Student: What is the target, and where does the binder sit?

Tutor: It is a thioesterase from Alicyclobacillus. The site combines its N-terminal segment, a helix-and-loop patch and a helix near its C-terminus. All structures and binding effects here come from computation, not measurement.

Student: The target sequence is: MTTKTQIEILVRSTEIDVNGHVNNAKYLEYLEWGREDWYEQLGLDYQTLKDMDIVTVVAHISADYKAEAIQNDRLRIITWLDSVRNTSMTMKQTINNQHDVVVLEATVVIVTVSASSHEKIRVPDQIRSLV

The starting 69-residue minibinder is: DSIIRQAILNVEGHELIVTFIKLESGRVVANIKVDGKHYFYDSEEALQKLDLSDAMKARILRTQREVFQ

Predicted structure:
Amino acid sequence: MTTKTQIEILVRSTEIDVNGHVNNAKYLEYLEWGREDWYEQLGLDYQTLKDMDIVTVVAHISADYKAEAIQNDRLRIITWLDSVRNTSMTMKQTINNQHDVVVLEATVVIVTVSASSHEKIRVPDQIRSLV
Amino acid sequence: DSIIRQAILNVEGHELIVTFIKLESGRVVANIKVDGKHYFYDSEEALQKLDLSDAMKARILRTQREVFQ
Repeated sequence: MTTKTQIEILVRSTEIDVNGHVNNAKYLEYLEWGREDWYEQLGLDYQTLKDMDIVTVVAHISADYKAEAIQNDRLRIITWLDSVRNTSMTMKQTINNQHDVVVLEATVVIVTVSASSHEKIRVPDQIRSLV
Repeated sequence: DSIIRQAILNVEGHELIVTFIKLESGRVVANIKVDGKHYFYDSEEALQKLDLSDAMKARILRTQREVFQ
């Protein structure tokens, strides 16, 4: 059981490196925007979590680059919750182009932390209930 | 895939922002914001236990049924 969200971005000239392709670091920004949208669509945006004394921290990202993207590609960033442990969760993300070609696959490990104490906390029920 | 629906309700002069999530299992969970406070339920029983007025709870439950019909 998964809750998936997606966003679409248009690749602009400022995102292209000297090789004519999207810079690898830019993909990490796209992934971050996808995760921000996932939280927002579920009613758990940054401020909502902060009001509950919760901050999420990315502990690990791995990414497999499957194809290149160029200026004017329309990329869909698809994000979902894969699993939940005690104080961490694993999100999966893909980036597909306008032709449904997989450009990138990512695994993201996220730790939930108290905003006030900075201690690791149990992943809240608002997230845990989604799996 | 899960289904996400958001509704903005006005109950007793309060604005409620409710995000409903229907999981593939058919189970519904919801995040509620009202007057800067946040509430959560994962069942009708949990909804009834929230520190919200009876009118708010009734409206939320009715809206849940309407947004997934």

What do the binder mutations E24K and F40W do in the first trial?

Tutor: The modelled interface deteriorates sharply. Binder Glu24 originally lies against target Met1, and binder Phe40, on the fourth strand, against target Asp125 and Gln126. The variant has no reliable placement, so the charge reversal, the larger ring or both could be responsible.

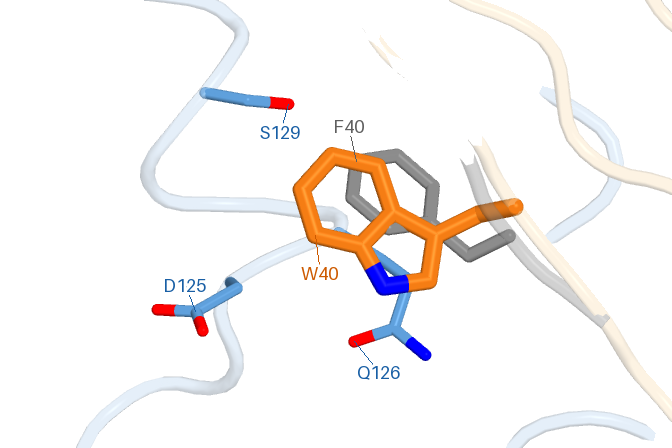
F40W beside target Asp125, Gln126 and Ser129, with the old side chain gray, the new one orange and target residues blue. Here and below, any dashes link polar atoms that lie close in one sampled model; the text follows the consensus of the predictions, so the two can differ.

Student: What about S25M with N31V?

Tutor: That pair ranks far lower than the start, with no dependable pose. Binder Ser25 has no lasting contact, but Asn31, on the third strand, hydrogen-bonds to target Leu42's backbone and touches Leu44. Valine's side chain cannot make that bond, a plausible cause.

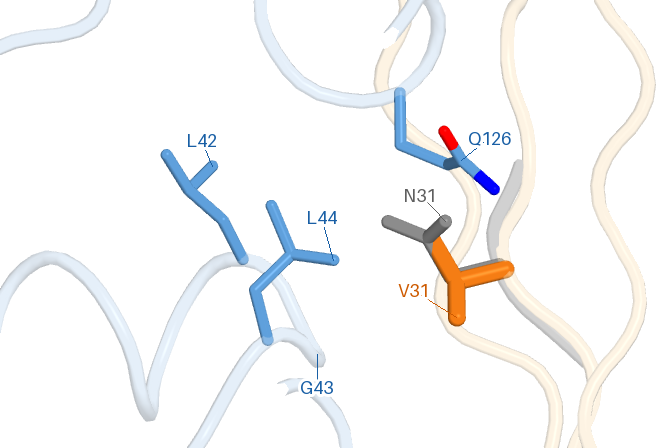
N31V near target Leu42, Gly43, Leu44 and Gln126.

Student: And S2N with F40H?

Tutor: They are predicted to weaken binding. Binder Ser2 hydrogen-bonds to target Thr2 and Thr3, where asparagine may fit poorly, while histidine makes the binder's ring at 40 more polar. The new pose is too uncertain to check either idea.

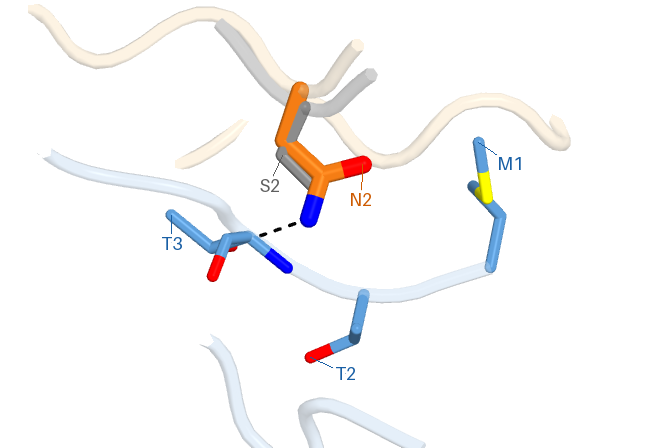
S2N with target Met1, Thr2 and Thr3.

Student: How do L23I and E24D fare?

Tutor: The ranking hardly moves, and the start remains the current lead. Binder residue 23, on the second strand, still meets target Leu130, and loop residue 24 still meets target Met1. Both mutations conserve side-chain character, which probably explains the tolerance.

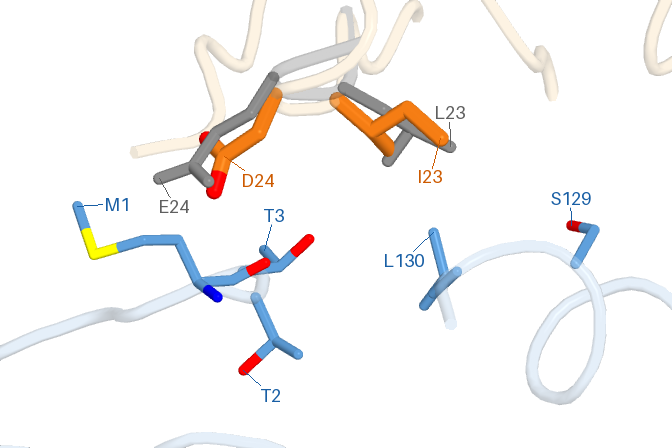
L23I and E24D near target Met1, Thr3 and Leu130.

Student: What does S25R do alone?

Tutor: Predicted binding is essentially unchanged, so it isn't kept. Neither serine nor arginine steadily engages the target from this loop.

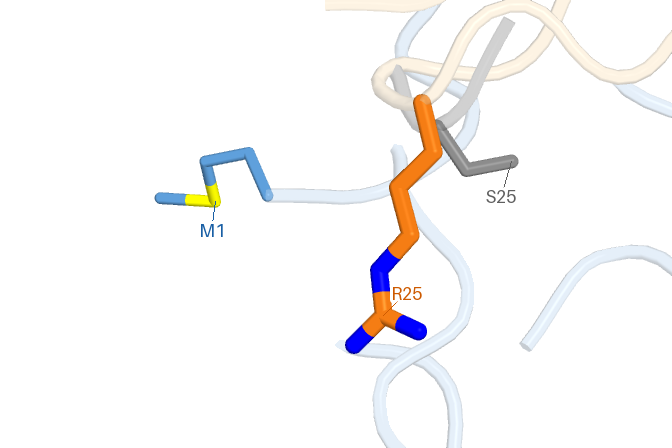
S25R shown with target Met1.

Student: The next trial pairs L23F with E24T. What happens?

Tutor: The modelled interaction gets weaker. Binder Phe23 reaches target Met1 as well as Leu130, and binder Phe40 gains target Ser129. However, binder residues 24, 21 and 31 lose target Met1, Leu130 and Leu44, respectively. The ring may shift the sheet's fit.

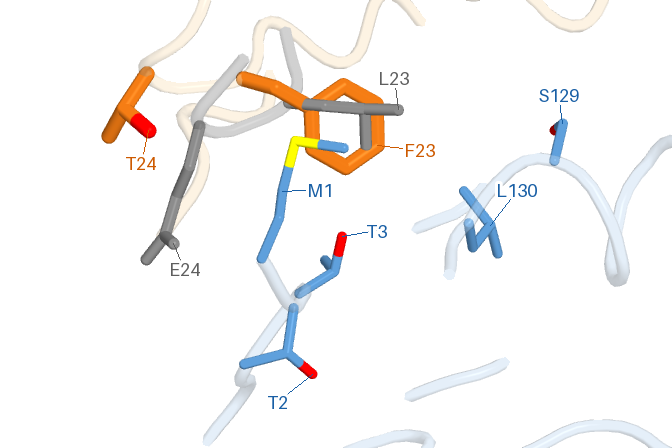
L23F and E24T beside target Met1, Ser129 and Leu130.

Student: And S2A with T19V?

Tutor: The modelled interface improves, making this the current lead. Binder Ala2 gives up serine's side-chain hydrogen bonds but keeps its backbone bond to target Thr2, to which binder Asp1 now also bonds. Binder Ile4 loses target Thr3. On the second strand, Val19 covers target Leu42 and Gly43 as threonine did. Replacing a hydroxyl with a methyl may suit that nonpolar spot, though neither mutation is tested alone.

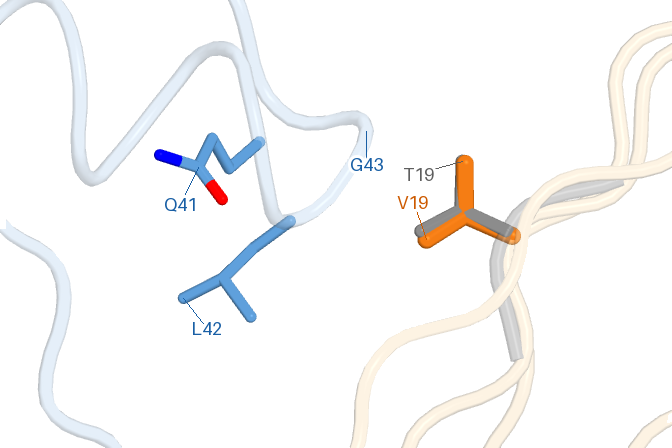
T19V against target Gln41, Leu42 and Gly43.

Student: From there, what do D1Q and E24W do?

Tutor: They are expected to hurt. Binder residue 1 trades target Thr2 for packing and a hydrogen bond at Lys4's backbone, while binder Trp24 retains target Met1. The cost may lie nearby: binder Ala2 loses its backbone bond to target Thr2, and binder Leu23 loses a contact with target Met1.

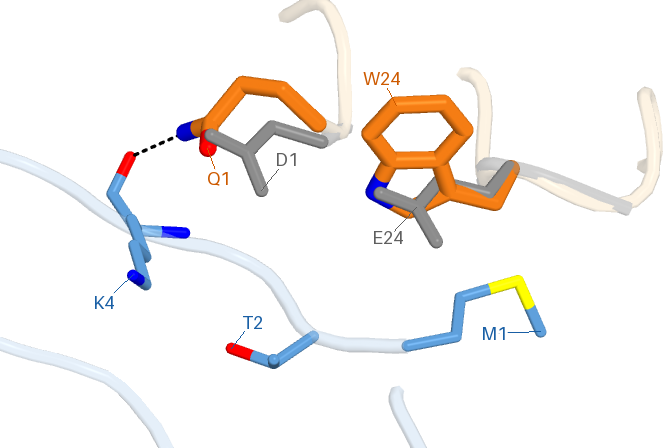
D1Q and E24W with target Met1, Thr2 and Lys4.

Student: How about A2L with R27F?

Tutor: Predicted binding weakens greatly, and the binder cannot be placed confidently. Leucine may crowd target Thr2 and Thr3, where alanine fits. Phenylalanine also cannot reproduce binder Arg27's hydrogen bond to target Ser129's backbone.

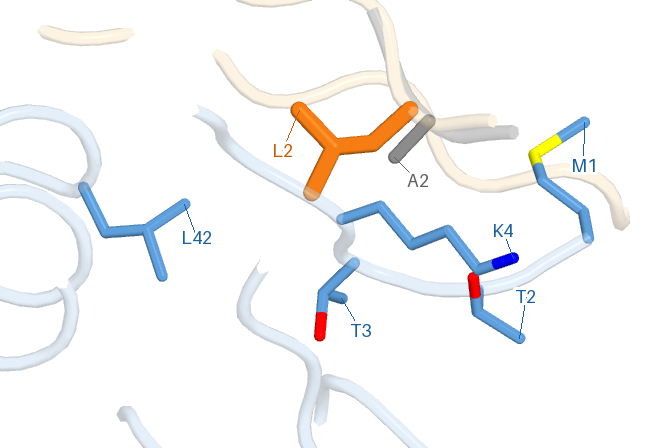
A2L near target Thr2, Thr3, Lys4 and Leu42.

Student: What if L23F comes with F40V?

Tutor: The design ranks much lower. Binder Phe23 adds target Thr3, Val40 still touches target Asp125 and Gln126, and the third strand gains some packing. Yet binder His38 loses both its hydrogen bond and its packing with target Asp51, which may outweigh those gains.

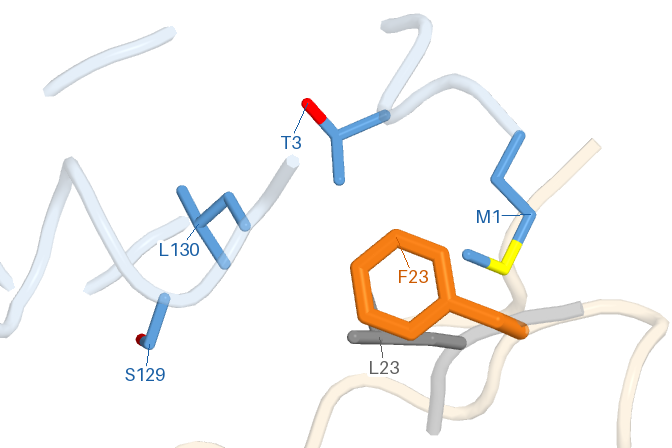
L23F among target Met1, Thr3, Ser129 and Leu130.

Student: And R27L with N31A?

Tutor: The modelled interaction gets far weaker, leaving no trustworthy pose. Both original side chains hydrogen-bond to the target backbone, at Ser129 and Leu42. Their nonpolar replacements cannot, which probably loosens the binder's third strand from the target.

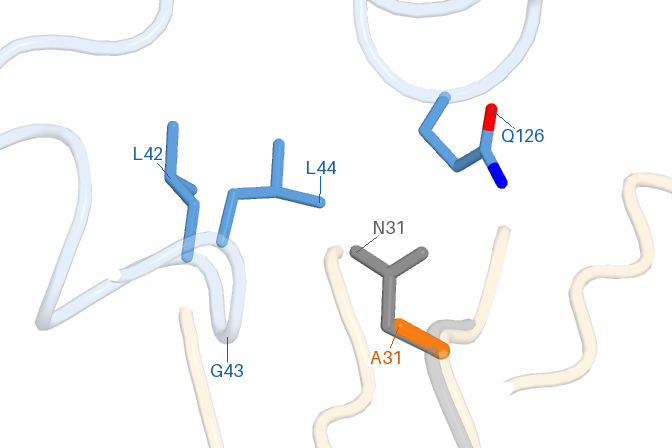
N31A laid onto the earlier design's pose, near target Leu42, Gly43, Leu44 and Gln126.

Student: What comes of D1E with R27E?

Tutor: The modelled interface deteriorates. Binder Glu1 forms a salt bridge with target Lys4 in place of the bond to Thr2. But binder residue 27 lets go of target Ser129, and binder Leu23 of target Met1, so the new charge pair apparently isn't enough.

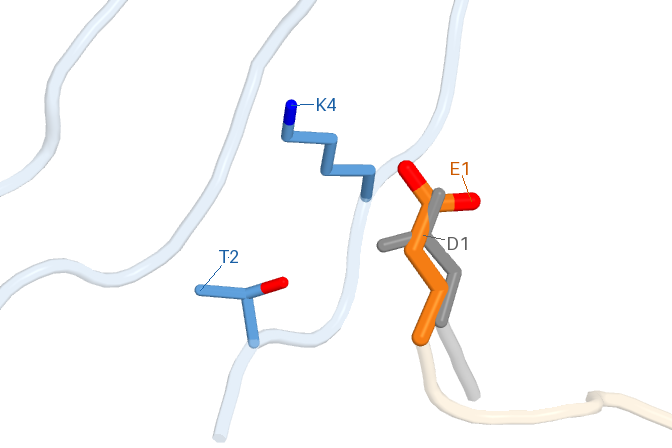
D1E beside target Thr2 and Lys4.

Student: How does D1N with V29L compare?

Tutor: It is predicted to strengthen binding, and both mutations join the current lead. Binder Asn1 leaves target Thr2 to rest against Lys4 and hydrogen-bond to its backbone. On the third strand, Val29 only grazes target Ser129 and Leu130, whereas the longer leucine settles against both. Binder Arg27's hydrogen bond disappears, so it seems dispensable here. Gln1 makes the same contacts as Asn1 in a losing variant, which points toward Leu29 without proving it.

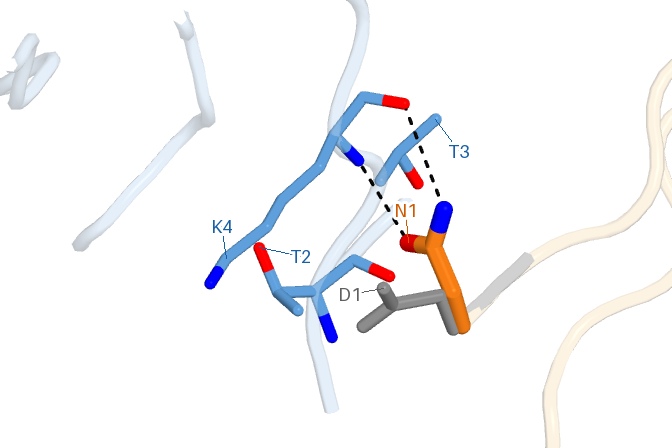
D1N near target Thr2, Thr3 and Lys4.

Student: What about L23K with L29F?

Tutor: These are expected to hurt badly, and no convincing pose emerges. Phenylalanine may be too bulky where binder Leu29 fits. Binder Leu23 only brushes the target now, but lysine there would bring a charge near the nonpolar target Leu130.

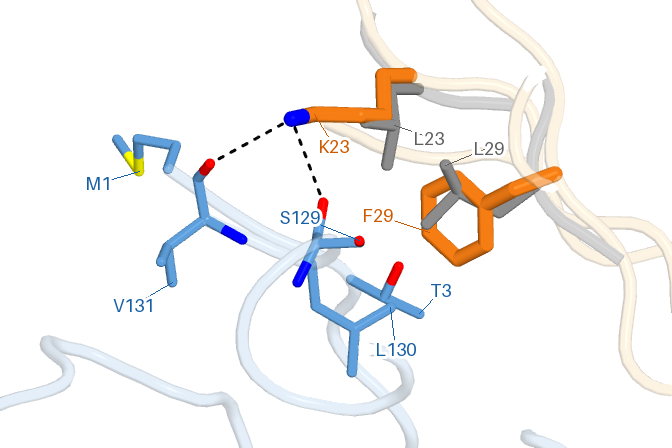
L23K and L29F with target Thr3, Ser129, Leu130 and Val131.

Student: And N1G with E24S?

Tutor: That variant ranks lower. Binder Gly1 loses the hold on target Lys4 and scarcely reaches Thr2, while binder Ser24 only skims target Met1. The smaller residues probably leave the target's N-terminus less supported.

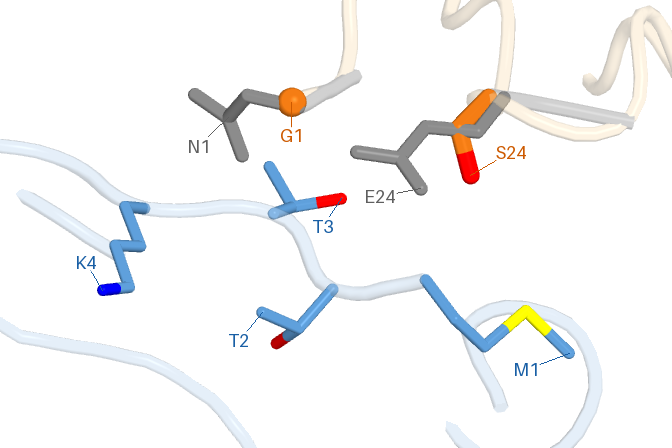
N1G and E24S beside target Met1, Thr2 and Lys4.

Student: What does Q6R do?

Tutor: The modelled interaction gets stronger, and the mutation is kept. Binder Gln6, on the first strand, has no stable contact, whereas arginine just reaches target Glu40 and Gln41. Attraction to the glutamate is plausible, but such faint contacts don't fully explain the gain.

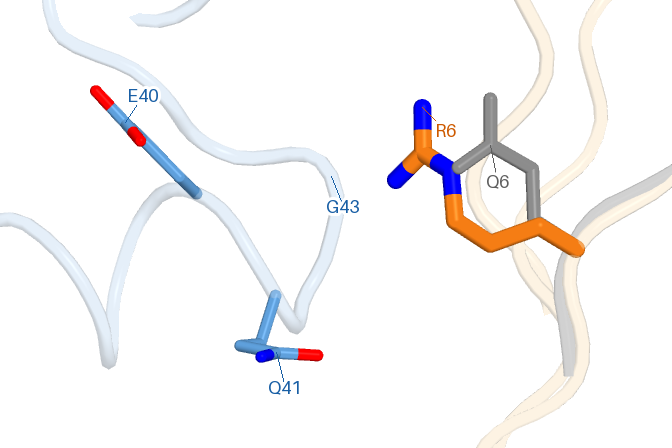
Q6R near target Glu40, Gln41 and Gly43.

Student: Which design is best overall?

Tutor: The one carrying D1N, S2A, Q6R, T19V and V29L, which ranks far higher than the start and has a confidently predicted interface. Its sequence is: NAIIRRAILNVEGHELIVVFIKLESGRVLANIKVDGKHYFYDSEEALQKLDLSDAMKARILRTQREVFQ

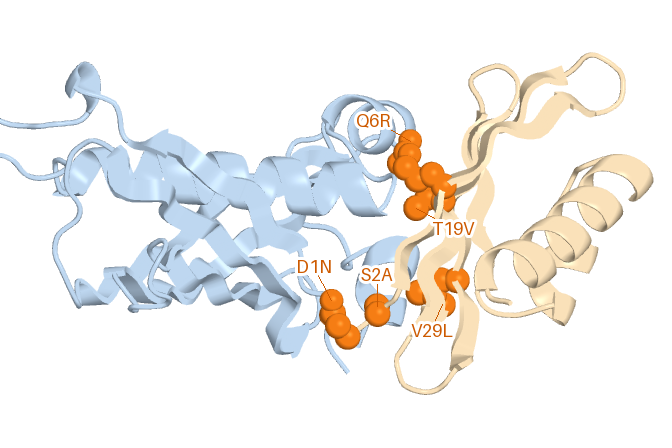
The final complex, with the target pale blue, the binder pale orange and side chains that differ from the start as orange spheres.

Student: So what does this target want from a binder?

Tutor: The predictions favor aliphatic side chains over target Leu42 and Leu130, supplied by binder Ile4, Val19, Ile21 and Leu29. Around these, they favor polar groups that can hydrogen-bond: binder Asn31 to target Leu42's backbone, binder His38 to target Asp51, and binder Asn1 to target Lys4's backbone. The preferred binder also has a small residue at 2, arginine at 6, and phenylalanine at 40 against target Asp125 and Gln126.

They disfavor larger residues at binder position 2, phenylalanine at 23 or 29, nonpolar replacements for Asn31, and the substitutions tried at 27 and 40. Those warnings all come from paired mutations, so each is tentative on its own.